User: What surface does this nanobody cover on its target, the putative mRNA interferase YoeB from Ignavibacteria?

Target sequence: MWSNESLRQIKNIKKNQPDEQKYLQKIAALIEDIQKSPFKGLGKPEPLKHKYEGCWSRRINIQDRLIYKVEKKEIQIISILGHYN

Starting nanobody: QVQLQESGGGLVQAGDSLRLSCAASGRTSSLFLMGWFRQAPGKEREFVAGIYVVLGITHYADFVKGRFTISRDNVKNTVYLQMNSLKPEDTAVYYCAADSRIRRNLRNERYLYWGQGTQVTVSS

Modelled complex:
Amino acid sequence: MWSNESLRQIKNIKKNQPDEQKYLQKIAALIEDIQKSPFKGLGKPEPLKHKYEGCWSRRINIQDRLIYKVEKKEIQIISILGHYN
Amino acid sequence: QVQLQESGGGLVQAGDSLRLSCAASGRTSSLFLMGWFRQAPGKEREFVAGIYVVLGITHYADFVKGRFTISRDNVKNTVYLQMNSLKPEDTAVYYCAADSRIRRNLRNERYLYWGQGTQVTVSS
Repeated sequence: MWSNESLRQIKNIKKNQPDEQKYLQKIAALIEDIQKSPFKGLGKPEPLKHKYEGCWSRRINIQDRLIYKVEKKEIQIISILGHYN
Repeated sequence: QVQLQESGGGLVQAGDSLRLSCAASGRTSSLFLMGWFRQAPGKEREFVAGIYVVLGITHYADFVKGRFTISRDNVKNTVYLQMNSLKPEDTAVYYCAADSRIRRNLRNERYLYWGQGTQVTVSS
């Protein structure tokens, strides 16, 4: 499930990311891995604090992070953090 | 639960174009993948095209060779298959499929949700 913020950020990637195809494919790979193992695996999963208490992150690249929350029966994509945000 | 309804099938002549639609209803915000498969009489169902819903990444079967295009309208939760330069070999029942799981292999028939199919018949 995608938050409204994450939907807006995906739309903006096409304008701001020089290799958007690879970037979007990395996000897809991370989401697939999150579904298999929500707290371990690709992109150095880390629990977040403060504003994102209860959320986790995975690295899309050296600058950007995929922020997600694990609910009982679903994964919520909360935000993408990095230089473009 | 997600429900899928195909439309736009019919009888056309070789060289014609046809646009199939697949309207998704129910818990559509949970969908990550949508795709099209087809099955001709006496043959196994085969992958045609697929799309990562929000991400917009598309994949096509080799036989498509640029003749078909998958696209989506997220506002209407509808996926389209634009079929150009149709051949008699494209005659089949076309099925819409969708999944709430993201997977790297869109060609796999293990989608959670399937439509009823729409007949496409291409005459010479």

Model: It covers a largely hydrophobic patch formed by the target's N-terminal W2 and helical L7, I10, L24, I27, A28 and I31, edged by polar Q25, E32 and Q35. All structures and outcomes here come from computer prediction, with nothing measured in an experiment.

Numbering is sequential along each chain, not an antibody scheme. Each trial changes the binder and is compared with the parent, the best design so far.

User: What does S29A/F32L do in CDR1?

Model: The modelled interface deteriorates. In the parent, S29 grazes target M1 and F32 rests against target W2 and I31. Leucine may fill that space less well than an aromatic ring, but the variant has no reliable pose and neither change is isolated.

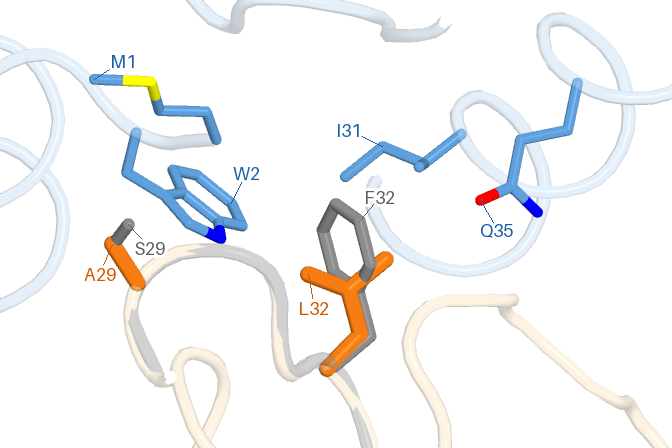
S29A/F32L laid onto the parent's pose by M1, W2, I31 and Q35, with old side chains gray, new ones orange and target residues blue. The close-ups each come from a single predicted structure, whose polar contacts are dashed; the text follows the consensus of the predictions, so the two can differ.

User: And V54G, in CDR2?

Model: This is expected to help, and it becomes the parent. Valine packs against target W2, L7 and I10, which glycine only brushes. However, binder V53 gains a backbone hydrogen bond to W2, while S29 and F32 gain packing against target M1 and I77, respectively. Removing the branched side chain may let the loops settle closer.

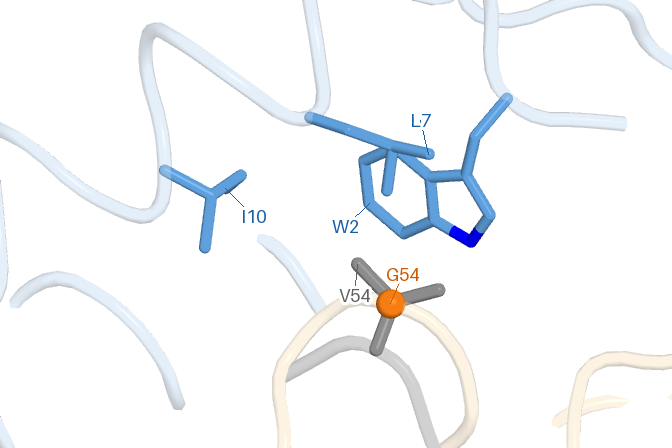
V54G beside target W2, L7 and I10.

User: How does L55A/I57M fare?

Model: The modelled interface deteriorates sharply, leaving no dependable pose. In the parent's CDR2, L55 lies against target W2, I27 and A28 and makes a backbone hydrogen bond to K14, while I57 covers L24 and Q25. Alanine probably leaves a hydrophobic gap, though methionine could also contribute.

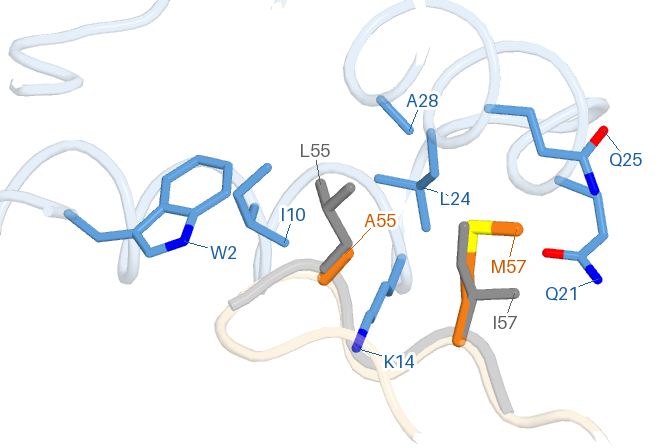
L55A/I57M laid onto the parent's pose near target W2, K14, L24, Q25 and A28.

User: What about G54P?

Model: It is expected to hurt. Glycine's light touch on target W2, L7 and I10 gives way to an uncertain pose. Proline restricts the backbone, which this parent may not accommodate.

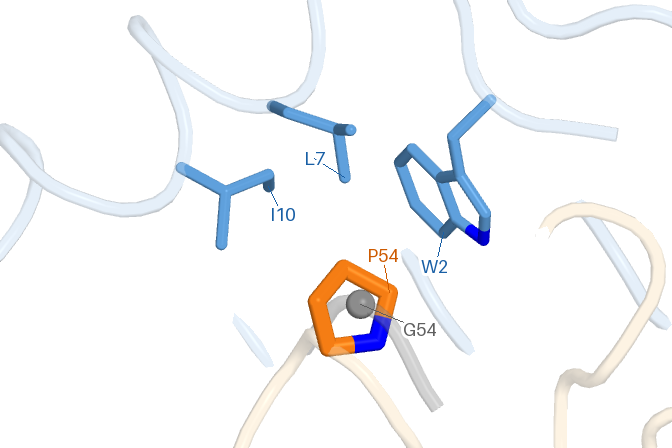
G54P beside target W2, L7 and I10.

User: What happens with R27W in CDR1?

Model: A large deterioration follows in the modelled interface. Binder R27 forms a salt bridge with target E74, which neutral, bulky tryptophan cannot replace. That loss may explain why no convincing pose emerges.

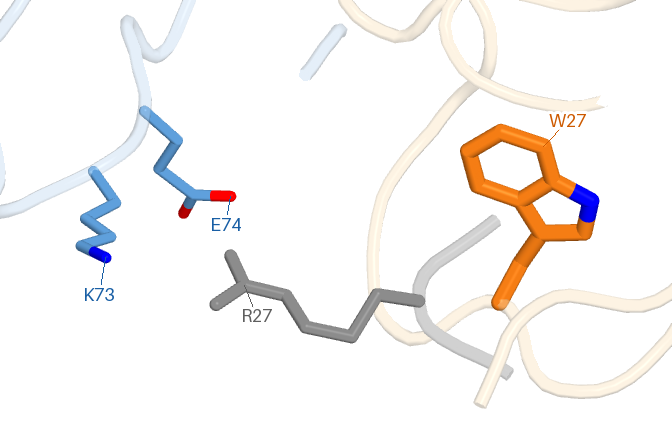
R27W near target K73 and E74.

User: And S100K, in CDR3?

Model: The modelled interface improves, so K100 is carried forward. Serine and lysine both make a backbone hydrogen bond to target Q35, so the contacts do not explain the gain.

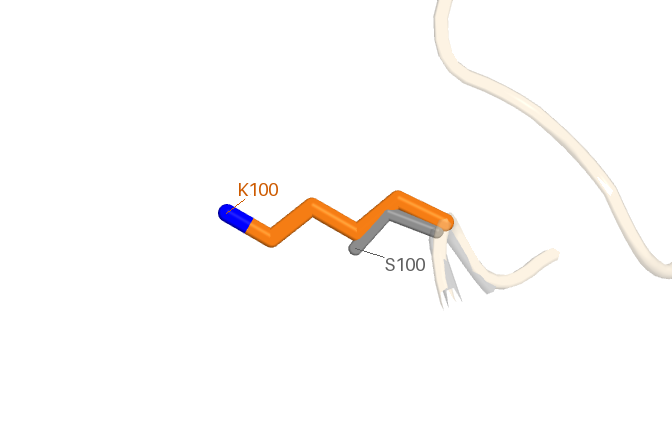
S100K, with no target residue close enough to draw.

User: What does S29T/G54P give?

Model: Together they are expected to help, and both enter the parent. Where S29 rested against target M1, T29 makes a backbone-to-backbone hydrogen bond with W2. P54 packs against target W2, L7 and I10, which glycine only skimmed. Binder L31 also gains a backbone hydrogen bond to W2, L55 reaches target I10, and R104 forms a salt bridge with target E32. Proline was unfavorable earlier, so its effect seems to depend on context, which now includes T29 and K100.

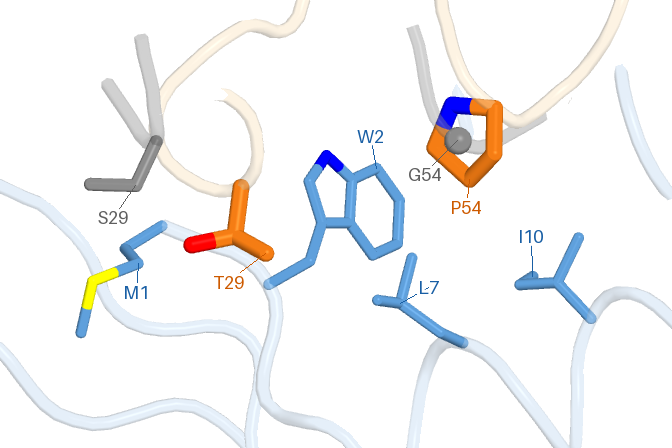
S29T/G54P beside target M1, W2, L7 and I10.

User: How about T29S/Y52H?

Model: The pair is expected to hurt badly. Serine keeps the backbone bond to target W2, but histidine scarcely reaches target A28, where the larger tyrosine packs in CDR2. Binder F32 also loses contact with target M1. Looser packing is a plausible cause, though this trial cannot separate the changes.

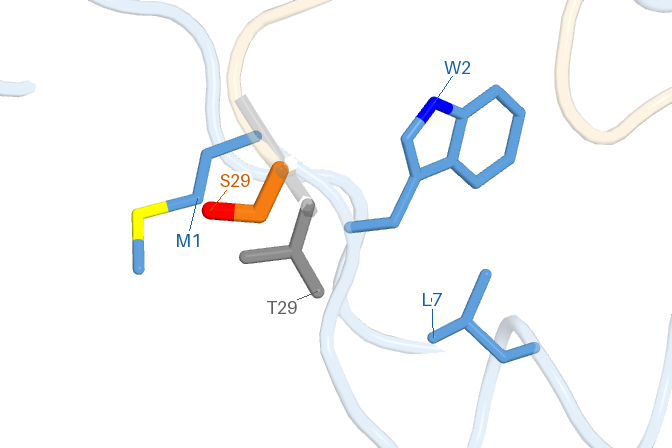
The T29S change of this pair, near target M1, W2 and L7.

User: And T29S/R101Y?

Model: Here the modelled interface deteriorates greatly. S29 still bonds to target W2, and in CDR3 tyrosine lies against target Q35 as arginine does. Binder L31, however, loses its backbone hydrogen bond to W2, suggesting a shift in CDR1.

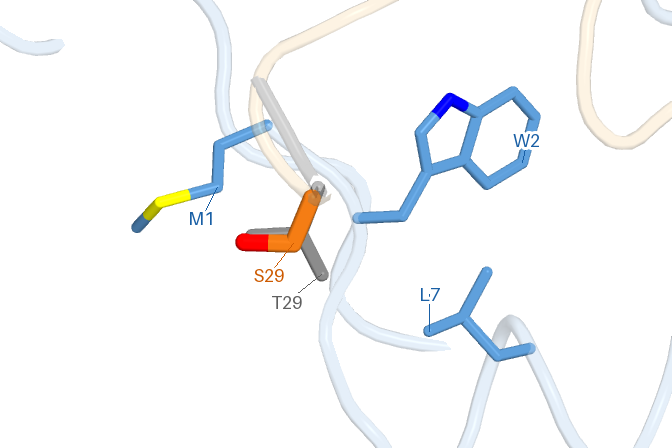
The T29S change beside target M1, W2 and L7.

User: What comes of I57V/K100P?

Model: They are expected to hurt considerably, and the pose becomes uncertain. Valine offers less surface than I57 to target L24 and Q25. Proline lacks a backbone NH and could distort the stretch where K100 bonds to target Q35. Either could be responsible.

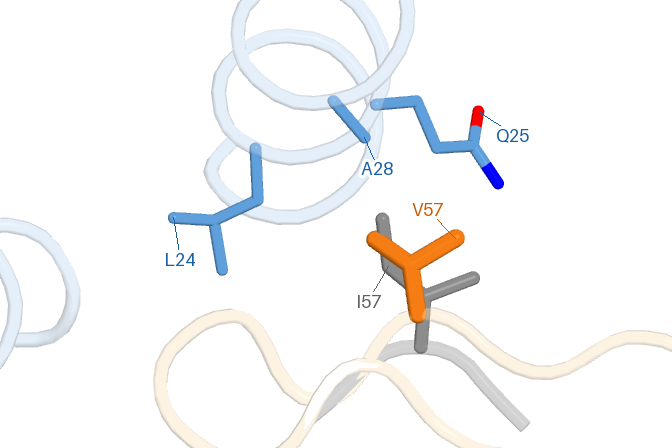
The I57V change near target L24, Q25 and A28.

User: What about S30R/Y52A?

Model: The modelled interface deteriorates severely, with no trustworthy pose. S30, in CDR1, only brushes target M1, and arginine may crowd that spot. Alanine removes the ring that covers target A28. Their separate effects are unknown.

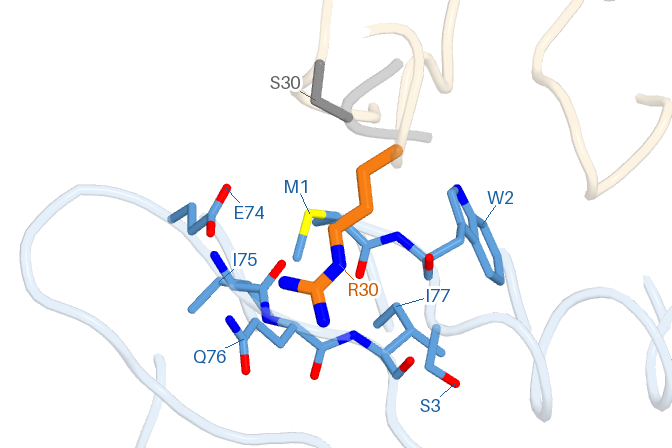
S30R laid onto the parent's pose near target M1, W2, S3 and E74 to I77.

User: What does R101Y do alone?

Model: It is expected to hurt, though less than with T29S. Both side chains pack against target Q35. Arginine's charge or flexibility may suit this polar edge better, but the contacts do not settle it.

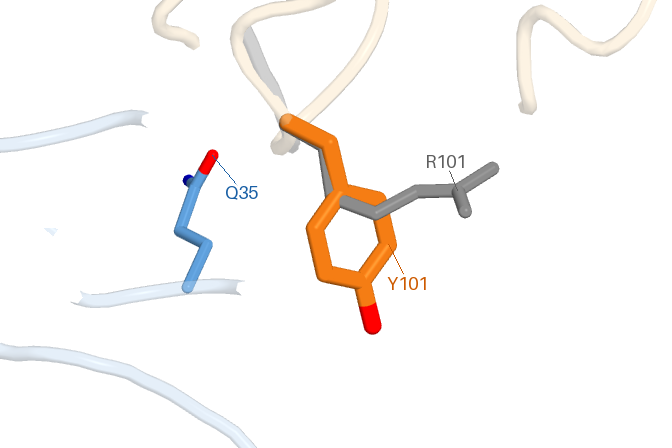
R101Y beside target Q35.

User: And T29S alone?

Model: The modelled interface deteriorates, although the backbone bond to target W2 survives. Threonine's extra methyl group may steady the loop. This isolates a benefit of T29 in this parent. Adding Y52H or R101Y, as in the earlier pairs, deepens the loss.

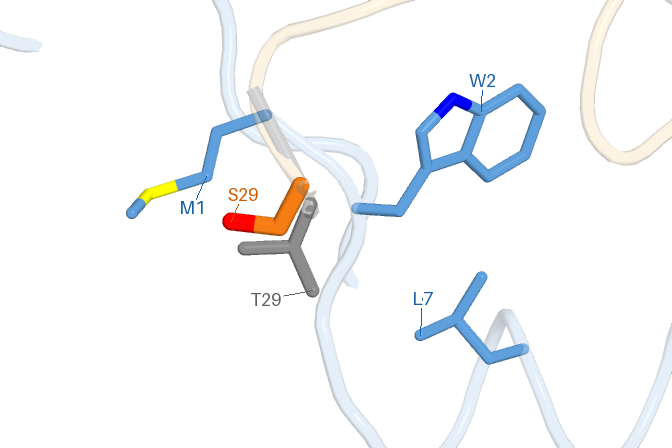
T29S next to target M1, W2 and L7.

User: How does T29W/V53Y turn out?

Model: Expect it to hurt a great deal, as no reliable pose is predicted. Both T29 and CDR2's V53 make backbone hydrogen bonds to target W2. Large rings might disturb that close approach, though neither is tested alone.

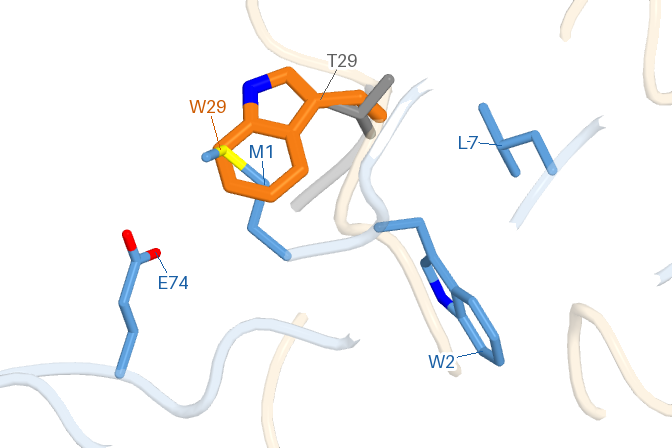
T29W laid onto the parent's pose near target M1, W2, L7 and E74.

User: What about P54F?

Model: The modelled interface deteriorates markedly. Phenylalanine keeps contact with target W2 and L7 but loses I10, and binder L31 and V53 both lose their backbone bonds to W2. Together with the valine and glycine results, this suggests a tight site where bulk holds the neighboring backbone away.

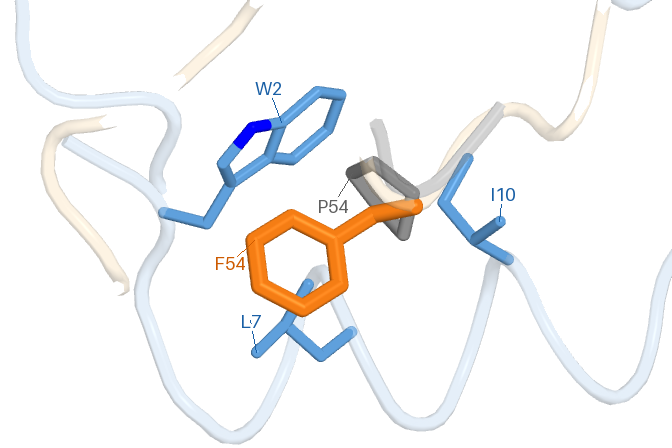
P54F against target W2, L7 and I10.

User: And S30M?

Model: It is expected to hurt substantially. Methionine, like serine, only grazes target M1, so the longer side chain adds no packing. The contacts leave the size of the loss unexplained.

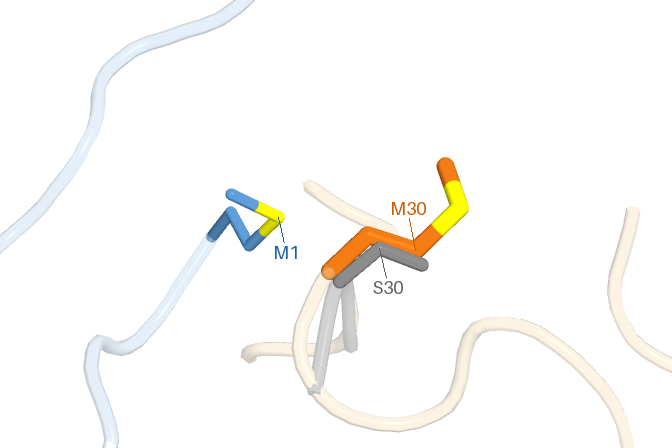
S30M near target M1.

User: What does N108P/R110K do in CDR3?

Model: The modelled interface improves, making this the new parent. Neither position has a stable target contact before or after. Binder R101 gains a hydrogen bond to the backbone of target Q35, while R104 loses its salt bridge and backbone hydrogen bond with target E32. The effect is presumably indirect, through loop shape, and cannot be assigned to either change.

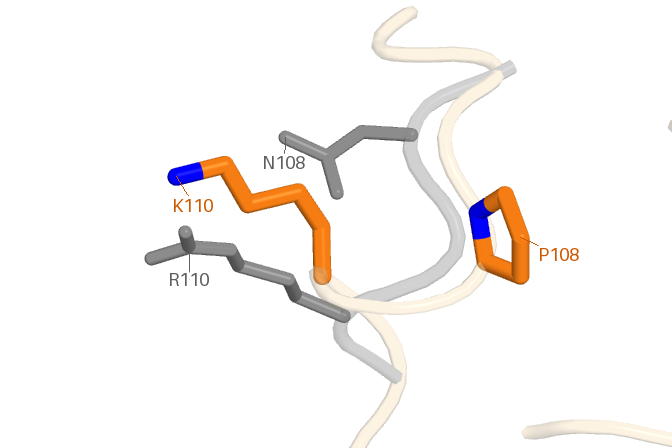
N108P/R110K with the old binder laid onto the new pose, and no target residue close enough to draw.

User: How about L31T/L55R?

Model: This pair is expected to hurt heavily and yields no credible pose. L31, in CDR1, makes a backbone bond to target W2, and L55 nestles among target W2, I10, I27 and A28. Arginine would put a charge in that hydrophobic site, a likely cost, though threonine may also unsettle CDR1.

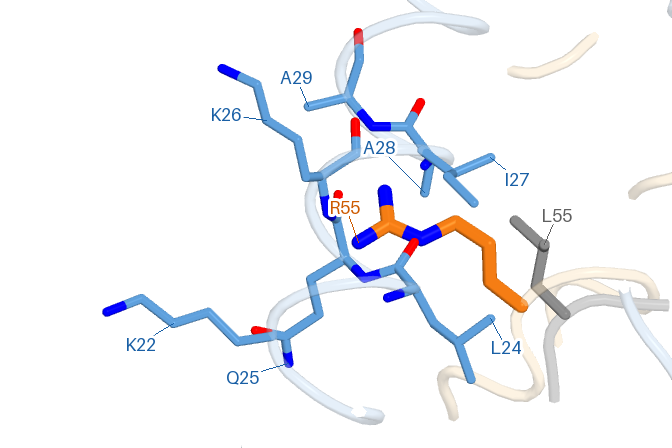
L55R laid onto the parent's pose near target K22 and L24 to A29.

User: Which design is best overall, and what does this target want?

Model: The best carries S29T/V54P/S100K/N108P/R110K. Its interface is confidently predicted and greatly improved over the start.

Best design: QVQLQESGGGLVQAGDSLRLSCAASGRTTSLFLMGWFRQAPGKEREFVAGIYVPLGITHYADFVKGRFTISRDNVKNTVYLQMNSLKPEDTAVYYCAADKRIRRNLRPEKYLYWGQGTQVTVSS

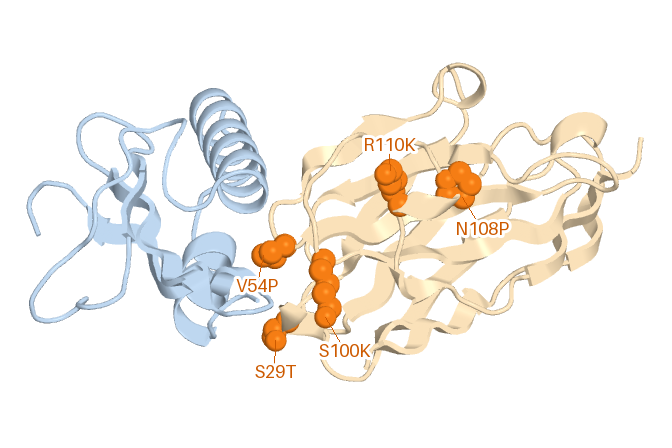
The final complex, with the target pale blue, the binder pale orange and side chains that differ from the start as orange spheres.

The predictions favor a close fit around target W2, with backbone hydrogen bonds from binder T29, L31 and V53. Position 54 suits a compact residue, proline in the context of T29 and K100, against target W2, L7 and I10.

They also favor keeping the hydrophobic cover, although these positions are tested only in pairs or not at all: binder F32 on target M1, W2, I31 and I77; Y52 on A28; L55 on W2, I10, I27 and A28; I57 on L24 and Q25; and I102 on A28, I31 and E32. At the polar edge, binder K100, R101 and I102 hydrogen-bond to target Q35, with lysine preferred over serine and arginine over tyrosine. The salt bridge to target E32 appears dispensable.

The predictions argue against tryptophan at binder position 27, methionine at 30 and phenylalanine at 54. Less certainly, they discourage bulk at 29 and 53, smaller side chains at 32, 52, 55 and 57, and a charge at 55.